A protein surface made of short strands and loops, with histidines and aromatic rings set among polar side chains, poses a mixed chemical problem: a binder must cover the greasy parts without leaving buried polar groups unpartnered. The target here, a Rieske (2Fe-2S) protein from Paenibacillaceae, presents such a site.

Target sequence: MEPYEFGEETAFPSLPAEVTIRGEDYYLTKDGDQYALLSRICPHAGGTVRLHGQSLFCPIHFWSFDVKTGECTSMPDYCLDKIAVVVKDGRLLAQF

Starting design, a helical minibinder of 93 residues: SLRERLERAKEKMLKAAEELEDEELRELLKKVAEEYARGGDYNIYLGKTLAKSGYDDELIDLMLEFTNAIAKEDFKRAVRAFKRMVEVINANQ

Computed backbone of the complex, before any changes:
Amino acid sequence: MEPYEFGEETAFPSLPAEVTIRGEDYYLTKDGDQYALLSRICPHAGGTVRLHGQSLFCPIHFWSFDVKTGECTSMPDYCLDKIAVVVKDGRLLAQF
Amino acid sequence: SLRERLERAKEKMLKAAEELEDEELRELLKKVAEEYARGGDYNIYLGKTLAKSGYDDELIDLMLEFTNAIAKEDFKRAVRAFKRMVEVINANQ
């Protein structure tokens, strides 16, 4: 697991926020005090997950996901890939 | 019972879907109701309906409300959202 710094905590005043790391797209989110990066790749057919209001969904087959946990709300036992994020000295580090 | 509540909601959804003027969209929403009731992947038919609507924002809101209501077994709320989807689709025709 190699930490990757991708920005300062203060750079993301509103969550979820779009983040691109090494060419891959994510949503930065927070569940309680825990940050995470949620992959935007839908586990069903590989569509791109979009934010609409307070919900995440894939427009291909309308799978929806919890914006804080990435858990699929429409199909049990599926979830978006999730990368842990820690805060160190005000900086966000993805725990790949 | 949960089965009885599911069947009542299905019947209400099917009745509401008959109000759709567009035949293709009517069949898609009927399939949503049928798949939901048998525990199938009704989301497939929501996605097809959304694509044919041109990704209408109000319809997205209602589909999210519908899926959340189903997940919480709030079938009255689910039926209400379903009926609103029919109204929005007809208004856009």
């Amino acid at each position: 697991m190699e930490p990757y710094e991708f920005g300062e905590e203060t750079a993301f005043p509103s969550l979820p926020a779009e983040v691109t790391i090494r060419g891959e797209d994510y949503y930065l989110t927070k569940d309680g005090d825990q940050y995470a990066l949620l992959s935007r790749i839908c586990p069903h057919a590989g569509g791109t997950v979009r934010l609409h209001g307070q919900s995440l969904f894939c427009p291909i087959h309308f799978w929806s996901f919890d914006v804080k946990t990435g858990e699929c709300t429409s199909m049990p036992d599926y979830c978006l890939d999730k990368i842990a994020v820690v805060v160190k000295d005000g900086r966000l580090l993805a725990q790949f | 019972s949960l089965r009885e509540r599911l069947e009542r909601a299905k019947e209400k959804m099917l009745k509401a879907a008959e109000e759709l003027e567009d035949e293709e969209l009517r069949e898609l929403l009927k399939k949503v109701a049928e798949e939901y009731a048998r525990g199938g992947d009704y989301n497939i038919y929501l996605g097809k309906t959304l694509a044919k609507s041109g990704y209408d924002d109000e319809l997205i809101d209602l589909m999210l409300e519908f899926t959340n209501a189903i997940a919480k077994e709030d079938f009255k709320r689910a039926v209400r959202a379903f009926k609103r989807m029919v109204e929005v689709i007809n208004a856009n025709q």

Binding is never measured here; every structure and outcome is a computed prediction. Target residues are always labelled as such, and all others belong to the binder. Each step is made on, and compared with, the best design so far.

In helix 4, T67 grazes target F62 and S64, and A71 grazes target T73. Would ordering T to A at position 67 with A to L at position 71 give a better binder? No, the prediction is a roughly equivalent one, so the starting design stays. The variant cannot be placed reliably, leaving its contacts unknown.

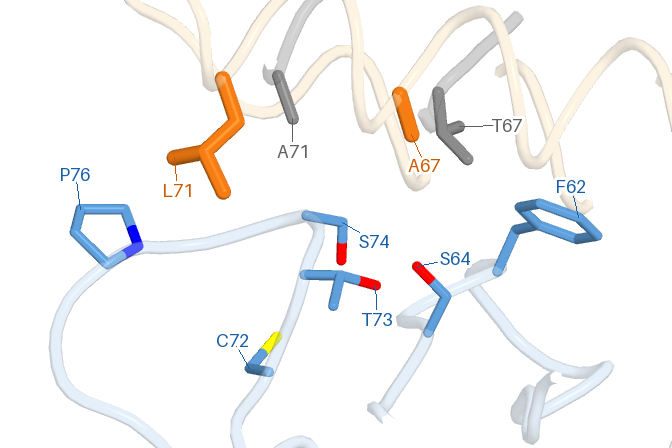
T to A at position 67 and A to L at position 71, with old side chains gray, new ones orange, and target residues including F62, S64 and T73 blue. Throughout, dashed lines are the polar contacts of just the one model drawn; the text counts only contacts that most of the models share.

Loop residue D41 brushes target H44, W63 and M75, while I60 in helix 4 rests against target H52, F57 and F62. Is D to N at position 41 with I to A at position 60 affinity-enhancing, affinity-reducing or neutral? Affinity-reducing, as modelled. No dependable arrangement emerges. Alanine may leave a hydrophobic gap, though either substitution could be responsible.

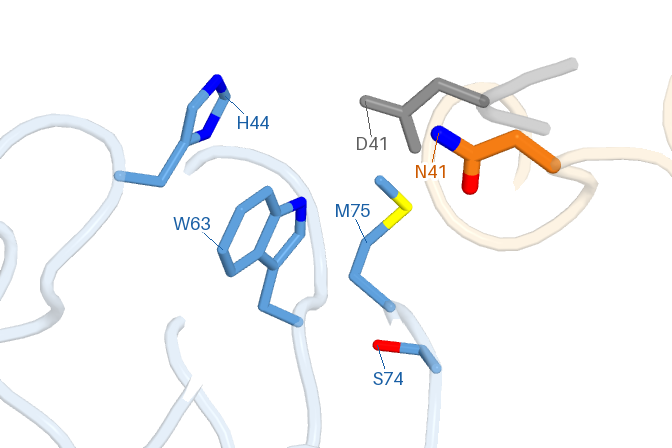
D to N at position 41, with target H44, W63 and M75.

L64 in helix 4 lies against target H52 and F62. Does L to Q at position 64 make the binder stickier? No, it is predicted to be less sticky. Its placement is uncertain, but a polar amide probably covers these rings less well than leucine's hydrocarbon.

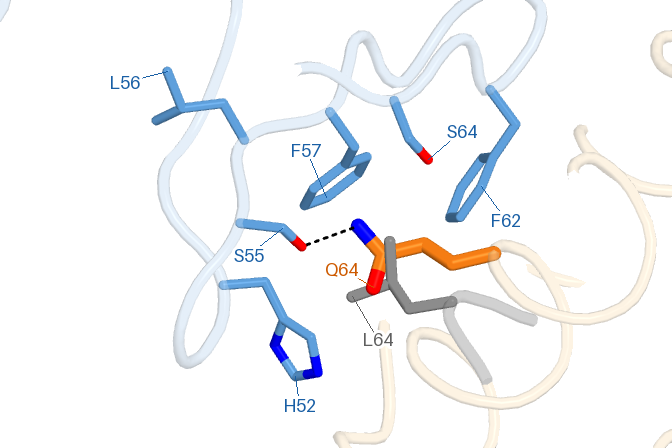
L to Q at position 64, with target H52, F57 and F62.

In helix 3, N43 skims target H61, F62, W63 and S74, and I44 leans on target H61. True or false: N to T at position 43 with I to T at position 44 boosts affinity? True, predicted affinity goes up, and both are kept. T43 hydrogen-bonds to the backbone of target H61, T44 and K48 pack against that histidine, and Y42 meets target S74. The new hydrogen bond plausibly helps, although the substitutions are not tested separately.

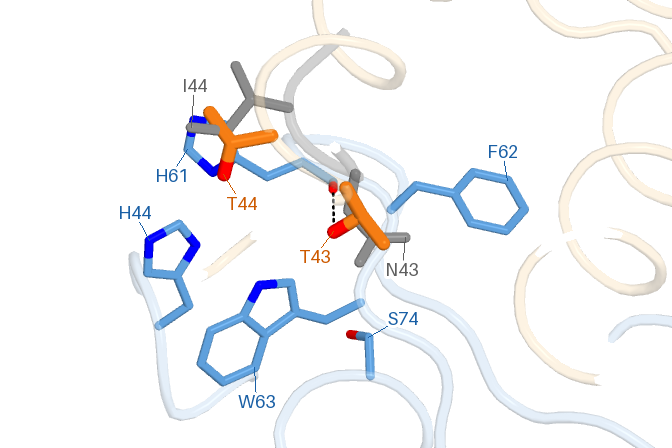
N to T at position 43 and I to T at position 44, with target H61 and F62.

T44 now sits against target H61. How does predicted affinity change with T to P at position 44? It falls sharply. The model finds no convincing bound position. Proline lacks an amide hydrogen and restricts the backbone, so it may distort this part of helix 3.

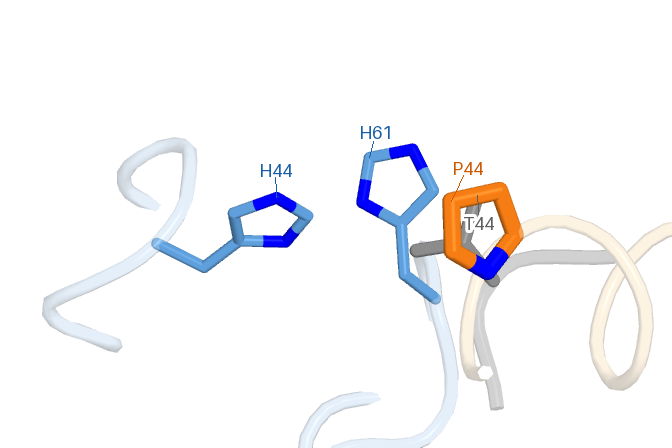
T to P at position 44, overlaid on the earlier pose, with target H44 and H61.

D61 in helix 4 hydrogen-bonds to target H52. What binding outcome is expected from D to S at position 61? Likely much improved, and the serine is carried forward. S61 keeps the hydrogen bond, and T43, L46 and L50 gain packing against target F62, while D41 lets go of target W63 and Y42 eases off target S74. A smaller, neutral partner for the histidine may let helix 3 settle onto the phenylalanine.

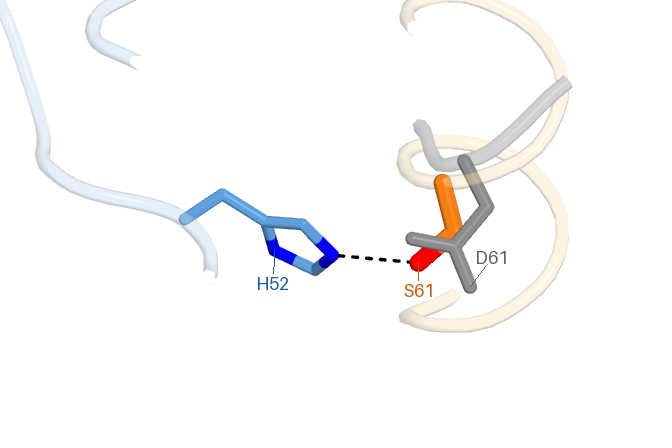
D to S at position 61, with target H52.

Y36 in helix 2 has no lasting target contact, and loop residue Y55 rests on target P59. Would Y to F at position 36 with Y to E at position 55 give a better binder? Yes, a better one is predicted, and both join the best design so far. F36 stays out of contact, whereas E55 forms a salt bridge with target R50, making charge pairing the likelier explanation.

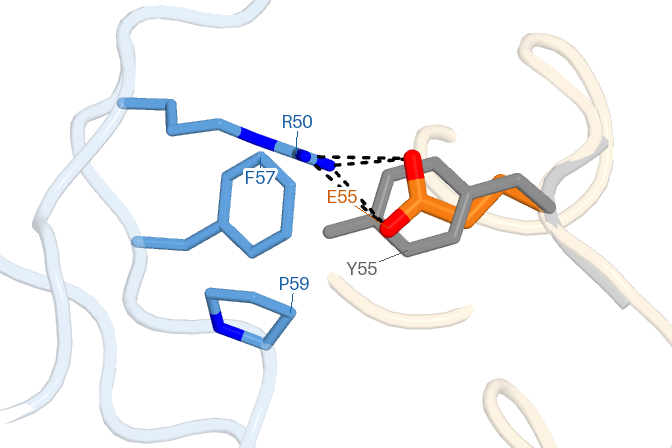
Y to E at position 55, with target R50, F57 and P59.

Y42 in helix 3 only brushes target S74. How should Y to D at position 42 be classified? Strongly affinity-reducing, by prediction. The binder shifts: D42 grazes target I60, L2 meets target Y78, and R5 pairs with target D77. T43 loses its hold on target H61 and F62, and D57 its backbone hydrogen bond to target H52. The tyrosine may help maintain the binding orientation despite its light contact.

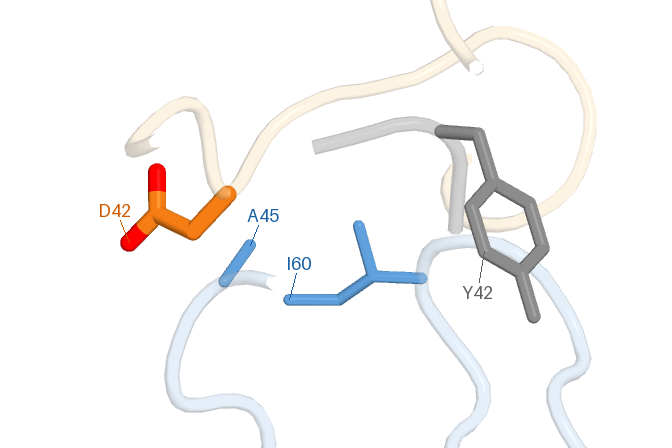
Y to D at position 42, with the old binder overlaid on the new pose beside target A45 and I60.

I60 nestles among target H52, F57 and F62. Does I to G at position 60 make the binder stickier? No, far less sticky in the prediction. No trustworthy complex results. Glycine removes the side chain covering these rings and tends to loosen helices, and both effects probably matter.

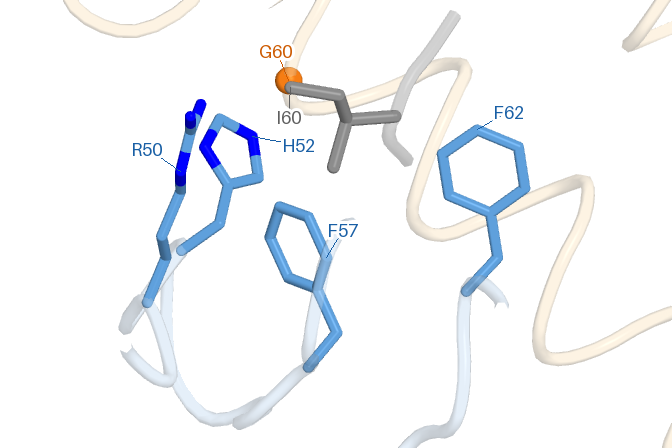
I to G at position 60, with target H52, F57 and F62.

E55 pairs with target R50. True or false: E to A at position 55 raises affinity? False; computed affinity goes down. A55 makes no persistent target contact, which supports the inference that the salt bridge is useful.

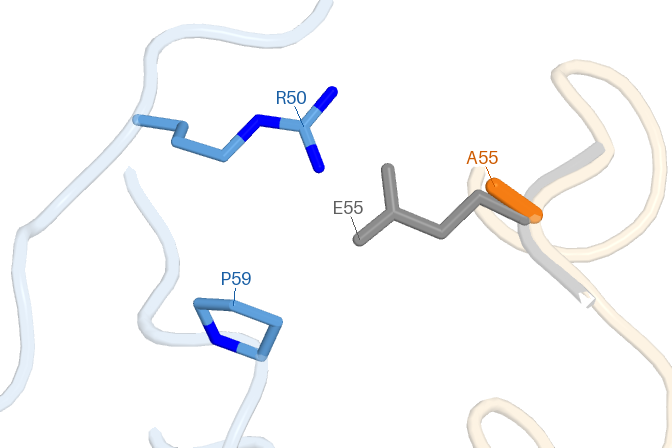
E to A at position 55, with target R50 and P59.

Y42 skims target S74, and G47, also in helix 3, lies just within reach of target P59, I60, H61 and F62. What happens to predicted affinity with Y to W at position 42 and G to T at position 47? It drops steeply. W42 packs against target S74 and T47 against target H61, and D41 and A71 gain contacts too. However, T43 and L46 leave target F62, and D57 loses its backbone hydrogen bond. Added bulk at either position may pry the binder off more valuable contacts.

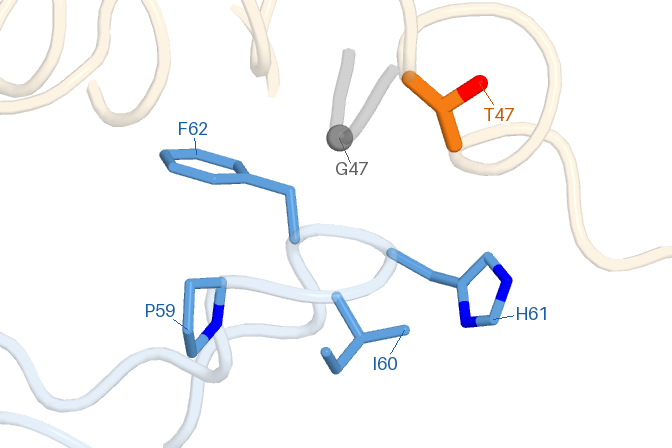
G to T at position 47, with target P59, I60, H61 and F62.

L50 in helix 3 presses on target F62. What is the expected result of L to F at position 50? Binding is likely to be severely impaired. The bound geometry is unresolved, but a rigid ring may not fit the space leucine fills.

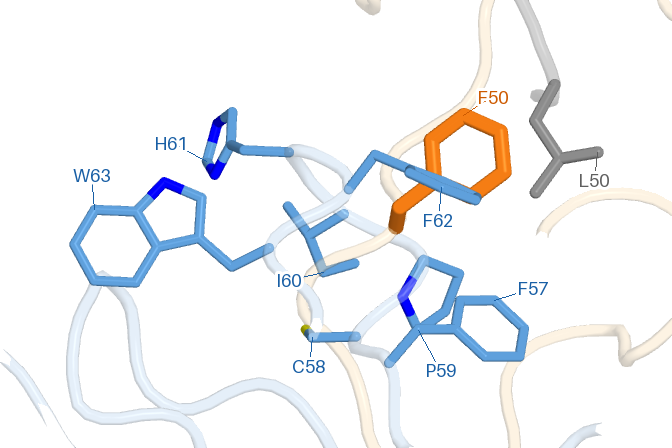
L to F at position 50, overlaid on the earlier pose, with target F57, P59 and F62.

I60 covers target H52, F57 and F62, while L64 meets target H52, S55 and F62. Would ordering I to T at position 60 with L to Y at position 64 give a better binder? No, a much worse one is predicted. The variant has no reliable placement. Threonine's polarity, tyrosine's bulk or both could spoil the hydrophobic fit.

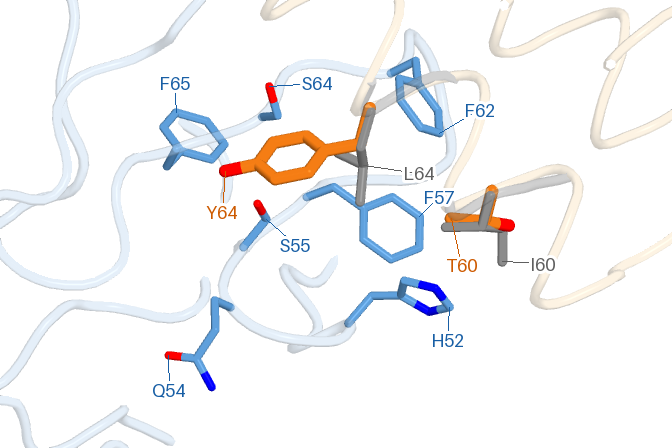
I to T at position 60 and L to Y at position 64, overlaid on the earlier pose, with target H52, F57 and F62.

G47 grazes the stretch from target P59 to F62, and L64 lies on target H52, S55 and F62. Does G to W at position 47 with L to N at position 64 count as enhancing, reducing or neutral? It greatly reduces modelled affinity. W47 hydrogen-bonds to the backbone of target P59 and packs against target H61 and F62, N64 touches target F62, and D41 and Y42 gain contacts. Yet L46 and L50 come off target F62, and D57 loses its backbone hydrogen bond. The gains apparently cannot repay those losses, whichever substitution causes them.

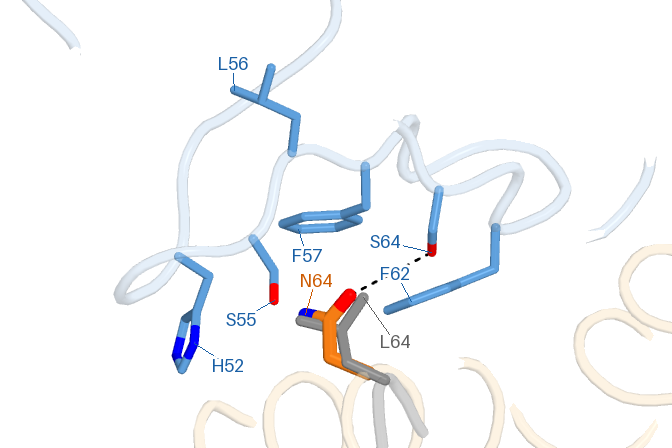
L to N at position 64, with target H52, S55 and F62.

L46 and L50 both bear on target F62. Does L to I at position 46 with L to V at position 50 make the binder stickier? No, it is computed to be much less sticky. V50 still reaches the ring and L64 gains target F57, but I46 loses steady contact, T43 and T67 leave target F62, and D57's backbone hydrogen bond disappears. Side chains that branch closer to the backbone seem to fit poorly, despite being hydrophobic.

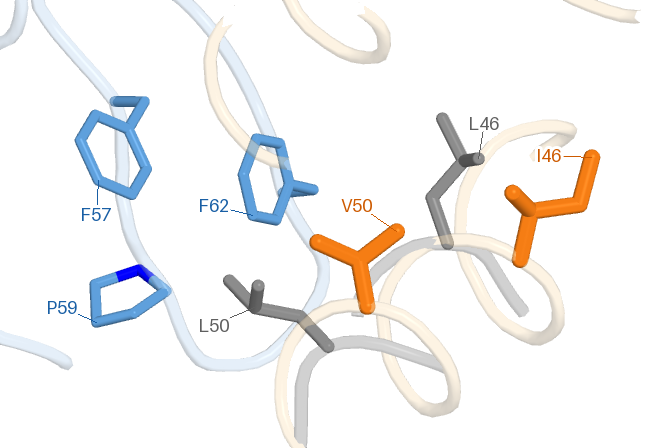
L to I at position 46 and L to V at position 50, with target F57, P59 and F62.

K48 in helix 3 brushes target I60, while D57 in helix 4 packs against target H52 and makes a backbone hydrogen bond to it. True or false: K to E at position 48 with D to E at position 57 boosts affinity? False; predicted affinity goes far down. E48 still brushes target I60, E57 packs and hydrogen-bonds with target H52, and L64 gains target F57. These modest contact changes do not explain so large a loss.

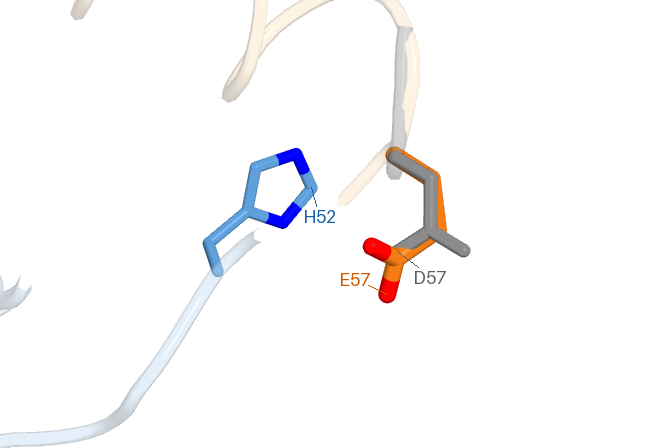
D to E at position 57, with target H52.

T67 rests against target F62. How does predicted affinity respond to T to L at position 67? It falls. L67 packs against the same ring, so the contacts offer no clear reason.

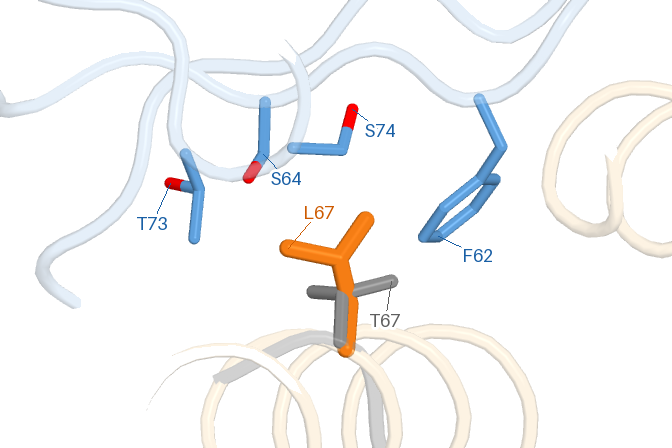
T to L at position 67, with target F62, S64 and T73.

E55 bridges to target R50, and I60 contacts target H52, F57 and F62. What should be expected from E to D at position 55 with I to V at position 60? Binding is likely much weaker than for the best design so far. D55 preserves the salt bridge, while V60 keeps target H52 and F57 but misses target F62. That lost reach is a plausible cause, though the shorter acid may contribute.

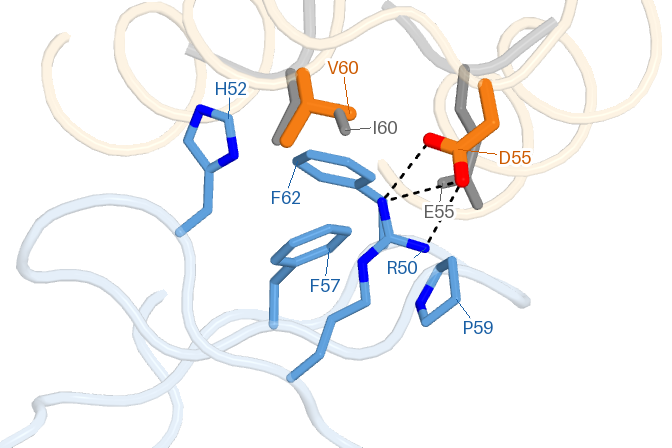
E to D at position 55 and I to V at position 60, with target R50, H52, F57 and F62.

L46 touches target F62, as does I60, which also meets target H52 and F57. Would L to R at position 46 with I to T at position 60 give a better binder? No, the prediction is far worse. The model cannot settle on a bound arrangement. Both substitutions bring polar groups to an aromatic patch, where shedding water is probably costly.

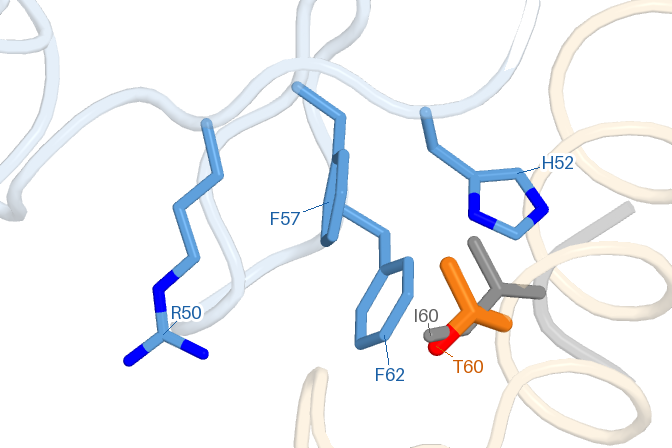
I to T at position 60, with target H52, F57 and F62.

The best design overall carries F36, T43, T44, E55 and S61. It is predicted to bind far better than the start, with a confidently modelled interface.

Final sequence: SLRERLERAKEKMLKAAEELEDEELRELLKKVAEEFARGGDYTTYLGKTLAKSGEDDELISLMLEFTNAIAKEDFKRAVRAFKRMVEVINANQ

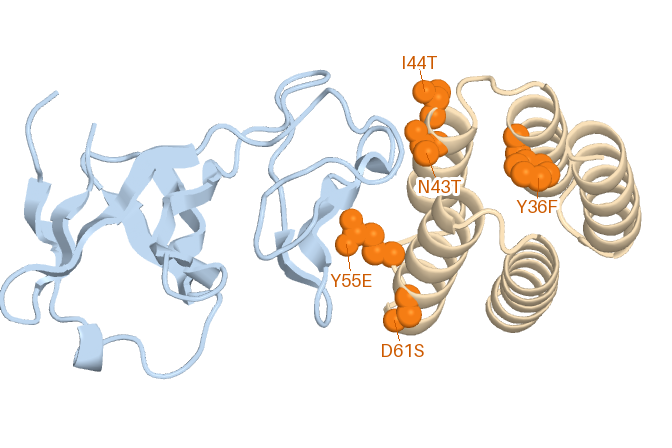
The final complex, with the target pale blue, the binder pale orange, and side chains that differ from the start as orange spheres.

The predictions favor a closely fitted, mostly aliphatic cradle around target F62, built from T43, L46, L50, I60, M63, L64 and T67. Isoleucine suits position 60, where it also covers target H52 and F57, and leucine suits positions 46, 50 and 64. Around this core they favor small polar residues: T43 bonding to the backbone of target H61, T44 packing against that histidine, and D57 and S61 engaging target H52. Glutamate at position 55 complements target R50.

They disfavor shortening the core leucines and isoleucine or making them polar or aromatic, as well as proline at position 44, aspartate at 42 and leucine at 67. Glycine looks safest at position 47, although its replacements come only in pairs with other substitutions. Extra contacts at the rim are a poor predicted trade for losing the fit around target F62.